User: My starting design is a 69-residue minibinder against a DNA-binding ArsR family transcriptional regulator from Burkholderiales.

Target: MQTDEDAKMLALSVIAHRSRLAIFRMLVAVGSRGMPAGEISARLGMVRSSLSFHLKDMLQANLVSARREGTFIFYSAVLDTVHGVIDFLTEHCLACPTGVFPPGEKAAISRVRMSGSAEGAVTNEVSR

Starting binder: NKEKDEKKFDKEFKKLFKKAEKKGLSKKNLKLLKLLHELIAIVYFYGGRNHLKKAIYYLRKIFKKLISQ

Structure prediction before any mutation:
Amino acid sequence: MQTDEDAKMLALSVIAHRSRLAIFRMLVAVGSRGMPAGEISARLGMVRSSLSFHLKDMLQANLVSARREGTFIFYSAVLDTVHGVIDFLTEHCLACPTGVFPPGEKAAISRVRMSGSAEGAVTNEVSR
Amino acid sequence: NKEKDEKKFDKEFKKLFKKAEKKGLSKKNLKLLKLLHELIAIVYFYGGRNHLKKAIYYLRKIFKKLISQ
Repeated sequence: MQTDEDAKMLALSVIAHRSRLAIFRMLVAVGSRGMPAGEISARLGMVRSSLSFHLKDMLQANLVSARREGTFIFYSAVLDTVHGVIDFLTEHCLACPTGVFPPGEKAAISRVRMSGSAEGAVTNEVSR
Repeated sequence: NKEKDEKKFDKEFKKLFKKAEKKGLSKKNLKLLKLLHELIAIVYFYGGRNHLKKAIYYLRKIFKKLISQ
């Protein structure tokens, strides 16, 4: 349960960003076929280096998946991850005393994967 | 005629958001409500899906939890 809660919190922290939400929405609209990074960049008017950082964060949070087809990598939205975030928030924690979302300060949510241990499986730091 | 259920969902959100502001919800909770409005819309209206009743159910449930703190 602790690990599952950590995954939900990470996904929430990552999707709570205007650019990453825009990427996610576009990928949902194209469906399982996905879209190459160059096309995402062109459609959103987003610099490739910025897009690369966002996609890396979204991959780590299981908000997108990537597959190689020939010379291209196609990114697809993982809808189940967001579905799980909605279920989690309606069932568990919207009124948590610690202000579970968005605490935002000290980038605790964006740093959840780097806290305490090397891989950021630590939840106590996020749940402040 | 061609008014989408998603527009009905947005209208419900706007009503609930005004109520949340009147009840004095924190800026953090107002931002959360806005984010969840968008996430619910993505999940329940994408790809020809039309789950207006489920979308409104989750939106109202989140609203009630936020105002009850």

How does it sit on the target?

Advisor: All structures and binding outcomes here are computed, and none has been measured. Along binder helix 2, L35 rests on target A16, L36 on L89, E38 on L21, L39 on I15 and V82, and I40 on I86. Binder I42 meets target F24, R25 and V28, while binder V43 meets target V82, H83 and I86. Binder Y44 hydrogen-bonds to target H83, and loop residue Y46 to the backbone of target V28. From binder helix 3, Y58, K61, I62 and K65 gather around target T90.

Each candidate is compared with the parent sequence, meaning the best design so far.

User: Tell me whether L36->W with Y46->W leaves predicted binding better or worse.

Advisor: Far worse. Position 36 extends its reach from target L89 to L12, V85 and I86 as well. But position 46 loses its hydrogen bond and its packing on target V28 and L79, keeping only A29, and the binder shifts. The bulky rings may fit poorly, though neither substitution can be blamed alone.

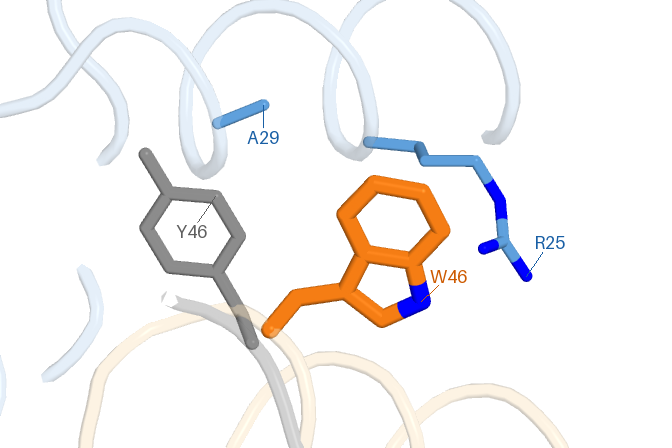
Y46->W beside target R25 and A29, with the old side chain gray, the new one orange and target residues blue. Only one of the repeated predictions is pictured each time, with dashes for its possible hydrogen bonds; the text follows the consensus of the predictions, so the two can differ.

User: Does the candidate with V43->Q and K65->F bind more tightly than the parent sequence?

Advisor: No, predicted binding is far weaker. Position 43 trades target V82, H83 and I86 for L79. Binder K65 hydrogen-bonds to the backbone of target T90 and lies against T90 and L94, whereas F65 only grazes L89. Both the lost bond and a polar amide in a greasy patch could contribute.

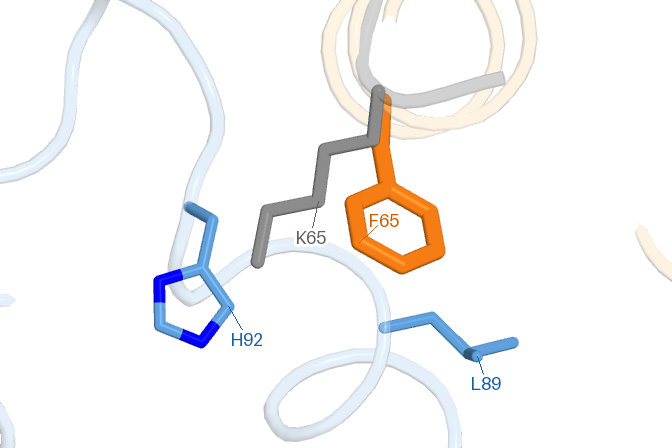
K65->F with target L89 and H92.

User: What happens to affinity when E38->D is introduced?

Advisor: Predicted affinity holds about steady. The pose shifts, but the shorter acid still lies against target L21, which may be why little changes. The parent sequence keeps E38.

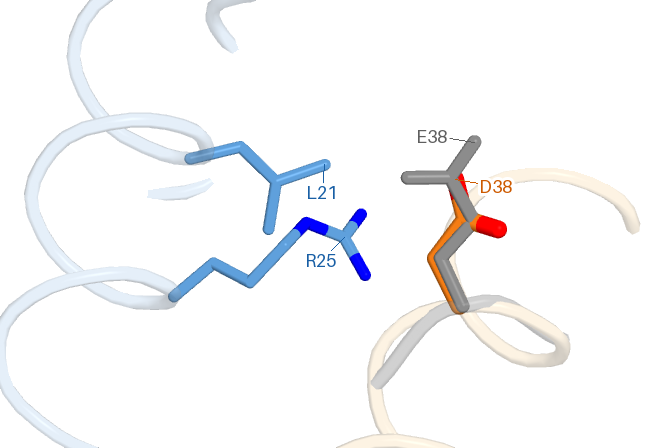
E38->D with target L21 and R25.

User: Does V43->Q alone bring about stronger binding?

Advisor: No, modelled binding weakens. Q43 keeps target H83 and I86 but loses V82. The shifted binder gains packing from Y46 to target R25 and a salt bridge from K61 to target E91, without making up the loss. Glutamine is probably too long or too polar for this largely hydrophobic spot.

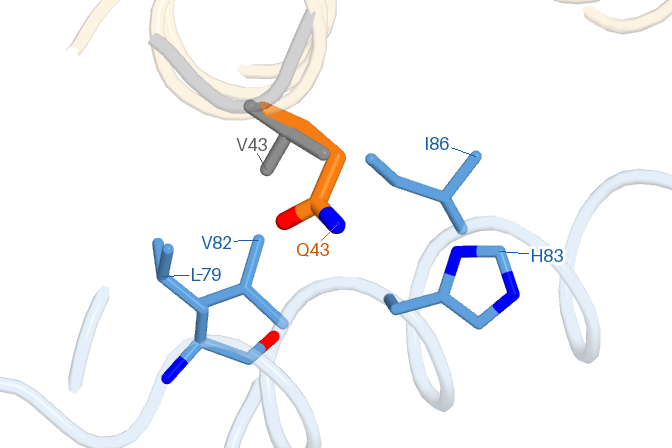
V43->Q with target L79, V82, H83 and I86.

User: Is binding better or worse with L32->A and L35->D?

Advisor: Far worse in the prediction, with no reliable placement of the binder. In the parent sequence, L32 brushes target L89 and L94, and L35 covers target A16. Trimming one leucine and making the other charged plausibly spoils that nonpolar fit, but their effects can't be separated.

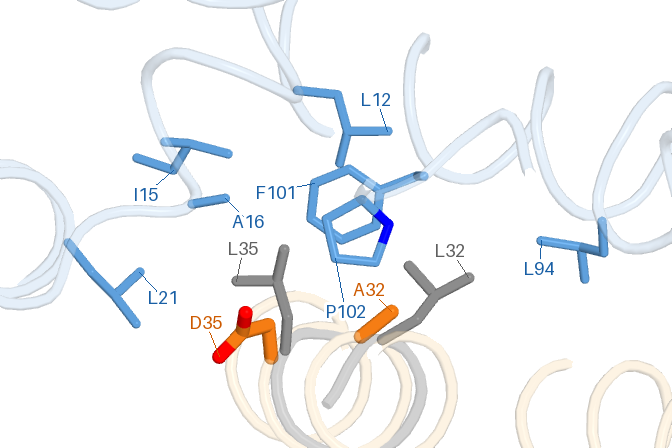
L32->A and L35->D laid onto the parent's pose, near target L12, I15, A16 and L94.

User: Does the N29->I candidate bind more tightly?

Advisor: No, it is predicted to bind more weakly. Binder N29 has no stable contact here, and I29 only skims target P97 as the pose moves. These contacts don't explain the loss.

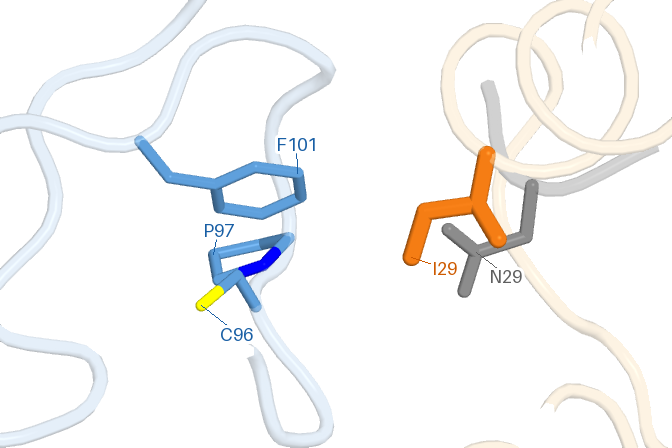
N29->I with target C96, P97 and F101.

User: What happens to affinity with L32->F and Y58->K?

Advisor: Predicted affinity rises, and this candidate becomes the parent sequence. Where L32 only brushes the target, F32 settles against target L12, L89 and V100, a hydrophobic patch suited to an aromatic ring. K58 keeps the tyrosine's packing on target I86 and T90 and replaces its hydrogen bond to D87 with a salt bridge. Target L89 also gains binder I62 as a partner and loses L36. This comparison alone can't divide the credit.

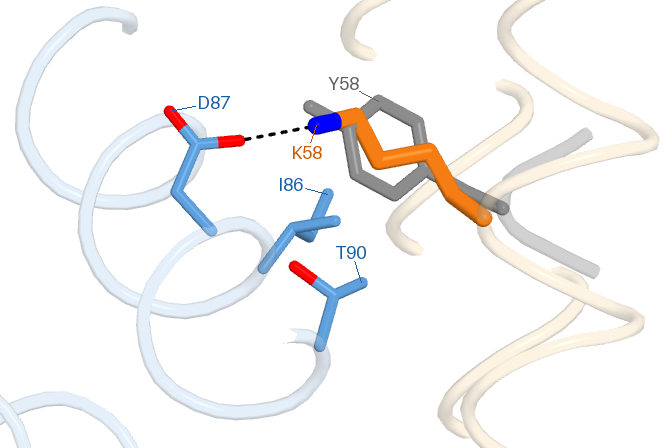
Y58->K with target I86, D87 and T90.

User: Does I62->N bring about stronger binding than the new parent sequence?

Advisor: No, computed binding weakens sharply. Binder I62 lies against target L89 and T90. N62 hydrogen-bonds to T90 and reaches L94, but gives up L89. In the shifted pose, binder F32 also leaves target L89, and K58 stops packing on target I86 and T90. The isoleucine seems to support a hydrophobic cluster in a way a hydrogen bond can't.

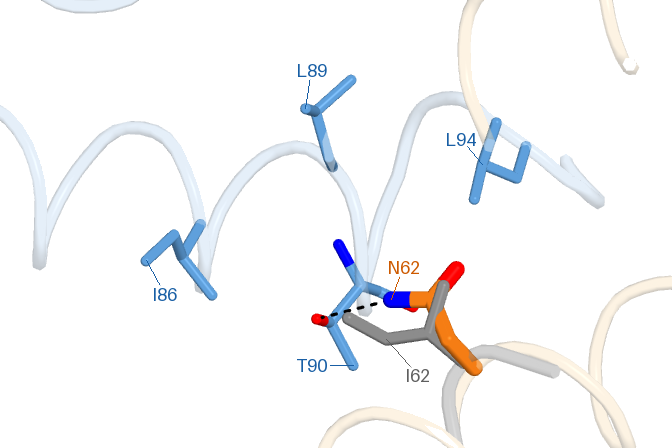
I62->N with target I86, L89, T90 and L94.

User: Tell me whether I42->Y with K58->I leaves binding better or worse.

Advisor: Far worse, by prediction, and no trustworthy pose emerges. Tyrosine may crowd the space I42 fills among target F24, R25 and V28, and isoleucine at 58 cannot form the salt bridge to target D87. Either or both could be responsible.

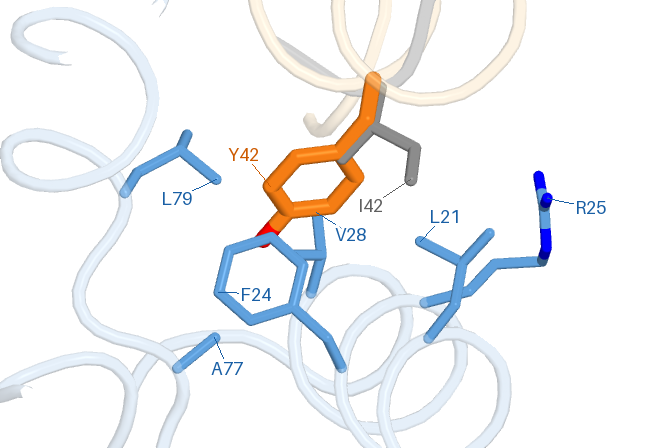
I42->Y laid onto the parent's pose, near target F24, R25 and V28.

User: Does the K58->Y candidate bind more tightly?

Advisor: No, expected binding is weaker. Tyrosine still lies on target I86 and T90, but the salt bridge to D87 reverts to a hydrogen bond. Because F32 stays, this reversal isolates a benefit from K58, probably the pairing of opposite charges.

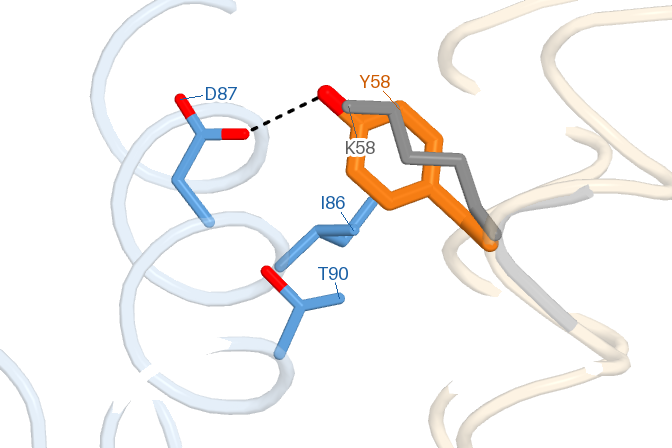
K58->Y with target I86, D87 and T90.

User: What does K61->Q do to affinity?

Advisor: Modelled affinity stays about level. Both side chains rest on target T90, suggesting that the charge at 61 matters little. K61 is retained.

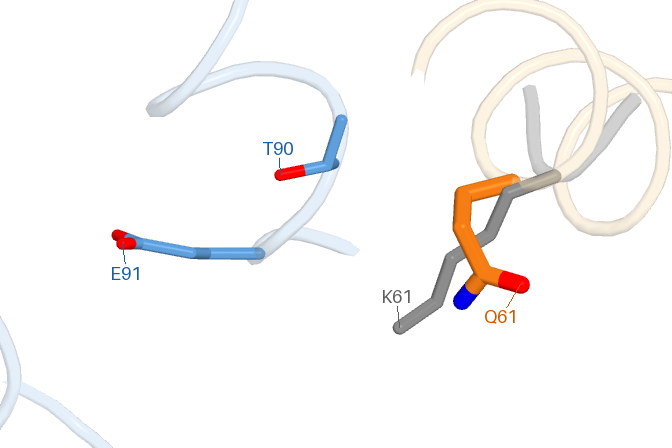
K61->Q with target T90 and E91.

User: Does N29->L strengthen binding?

Advisor: No, predicted binding roughly matches the parent sequence, which stays. In this parent, N29 hydrogen-bonds to the backbone of target V100, while L29 finds no lasting partner. New packing elsewhere may compensate: binder I42 on target L21, R49 on L79, and K65 on E91.

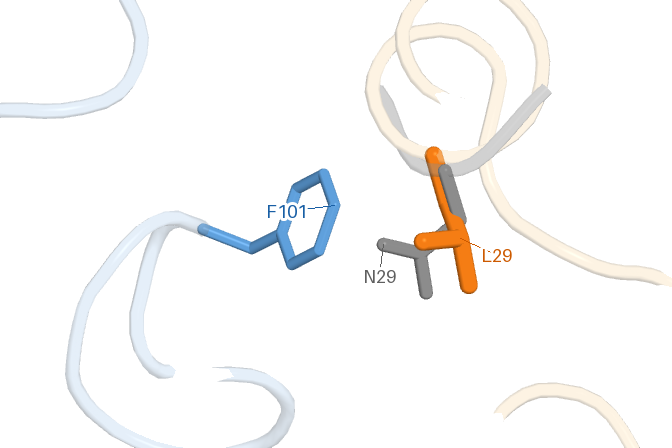
N29->L with target F101.

User: Is binding better or worse with L39->A and Q69->M?

Advisor: It is predicted to be far worse, and the binder can't be placed with confidence. Binder L39 sits centrally against target I15 and V82, whereas terminal Q69 only grazes target G99. Losing the leucine's bulk is the likelier cause, though no candidate isolates it.

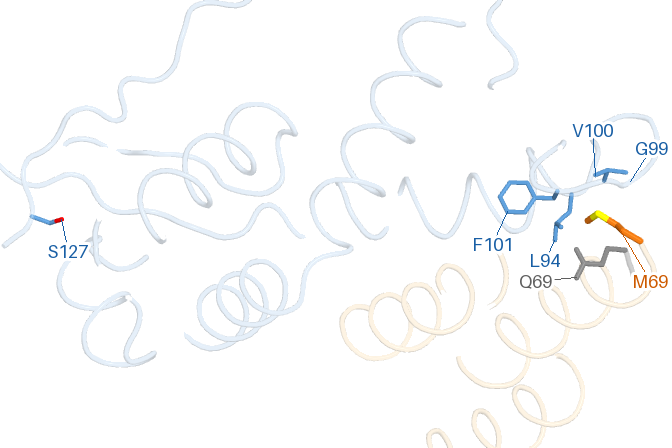
Q69->M with target L94, G99, V100 and F101.

User: Does the V43->A candidate bind more tightly?

Advisor: Yes, it is predicted to bind more tightly, and it becomes the parent sequence. V43 presses on target L79, V82 and H83, while A43 only lightly touches those residues and I86. The binder shifts, bringing R49 onto target L79 and K65 onto target E91. Together with the glutamine result, this suggests a cramped spot where a smaller side chain lets the binder seat better.

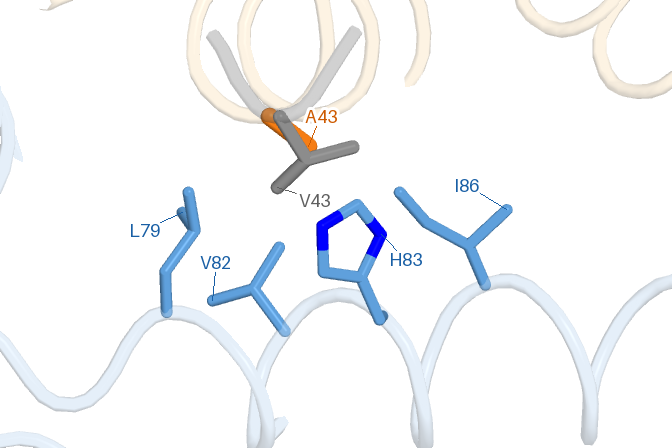
V43->A with target L79, V82, H83 and I86.

User: What happens to affinity with K28->E?

Advisor: Computed affinity is about unchanged, so K28 stays. Binder position 28 moves from target V100 to C96. Binder N29 and K31 gain hydrogen bonds to the target backbone at C96 and E105, and K31 takes over from F32 against target F101. These exchanges appear to cancel out.

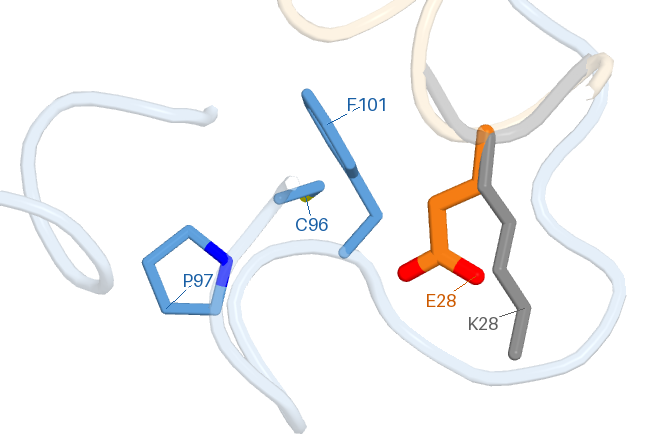
K28->E with target C96, P97 and F101.

User: Does L36->M bring about stronger binding?

Advisor: No, modelled binding is about equal, and L36 stays. The leucine just brushes target L89, while flexible methionine nestles against I86 and L89. Elsewhere, the backbone of binder A43 gains a hydrogen bond to target H83, and K65 trades target E91 for L94. Added contact doesn't necessarily improve a design.

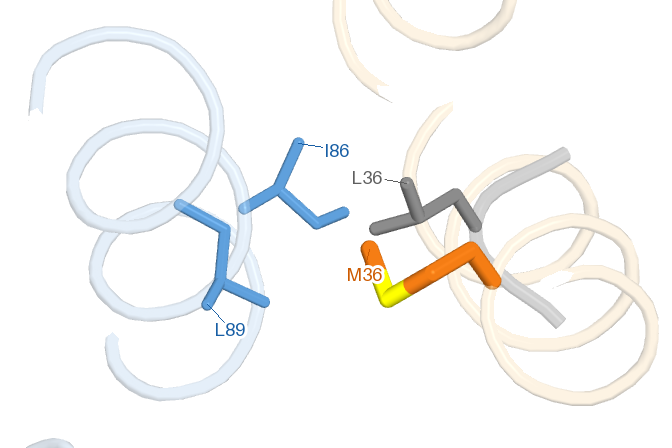
L36->M with target I86 and L89.

User: Tell me whether K4->E with K28->E leaves binding better or worse.

Advisor: Neither; predicted binding looks about equal, and the parent sequence stands. Position 4, on binder helix 1, has no steady target contact with either charge. E28 loses the lysine's contact with target V100, while binder Y46 gains one with target V28. Both substituted positions seem peripheral.

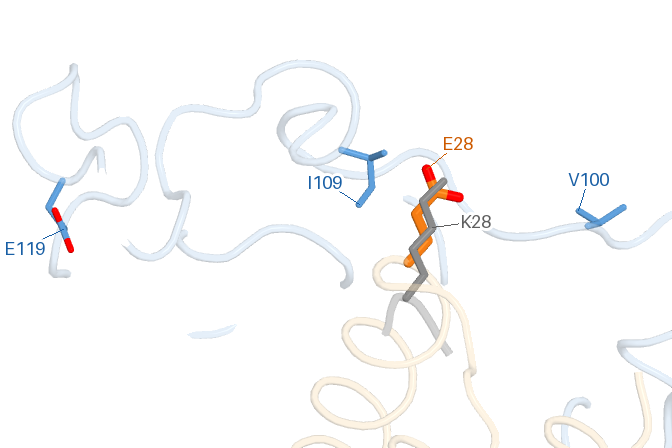
K28->E with target V100, I109 and E119.

User: Which design comes out best overall?

Advisor: The one carrying L32->F, V43->A and Y58->K. It is predicted to bind better than the starting design, and its interface is modelled with confidence.

Final binder: NKEKDEKKFDKEFKKLFKKAEKKGLSKKNLKFLKLLHELIAIAYFYGGRNHLKKAIYKLRKIFKKLISQ

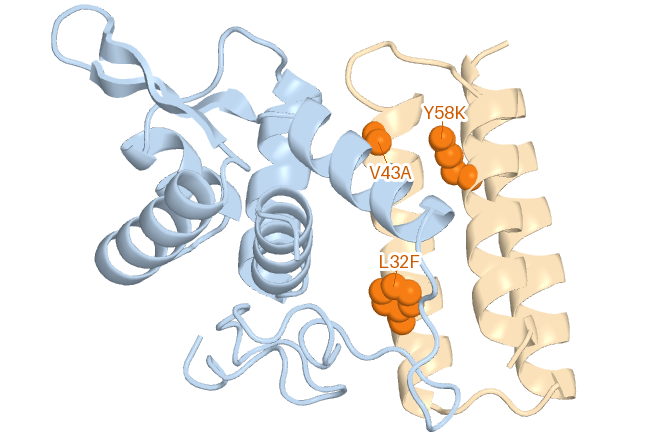
The whole final complex, with the target pale blue, the binder pale orange and the substituted side chains F32, A43 and K58 as orange spheres.

User: What does this target want from a binder?

Advisor: The predictions favor a hydrophobic face on binder helix 2: L35 on target A16, L39 on target I15 and V82, I40 on target I86, and I42 among target F24, R25 and V28. Binder F32 extends that face to target L12, L89 and F101, though its own contribution is not isolated. Position 43 does best small and nonpolar. On helix 3, they favor lysine at 58 to pair with target D87, and a hydrophobic side chain at 62 against target L89 and T90.

They tolerate the substitutions tried at binder positions 4, 28, 38 and 61, along with methionine at 36 and leucine at 29. They disfavor polar amides at 43 and 62 and, in the starting design, isoleucine at 29. With less certainty, because these substitutions come in pairs, they also argue against charge at 35, trimming 32 or 39, isoleucine at 58, and bulkier aromatics at 36, 42, 46 or 65.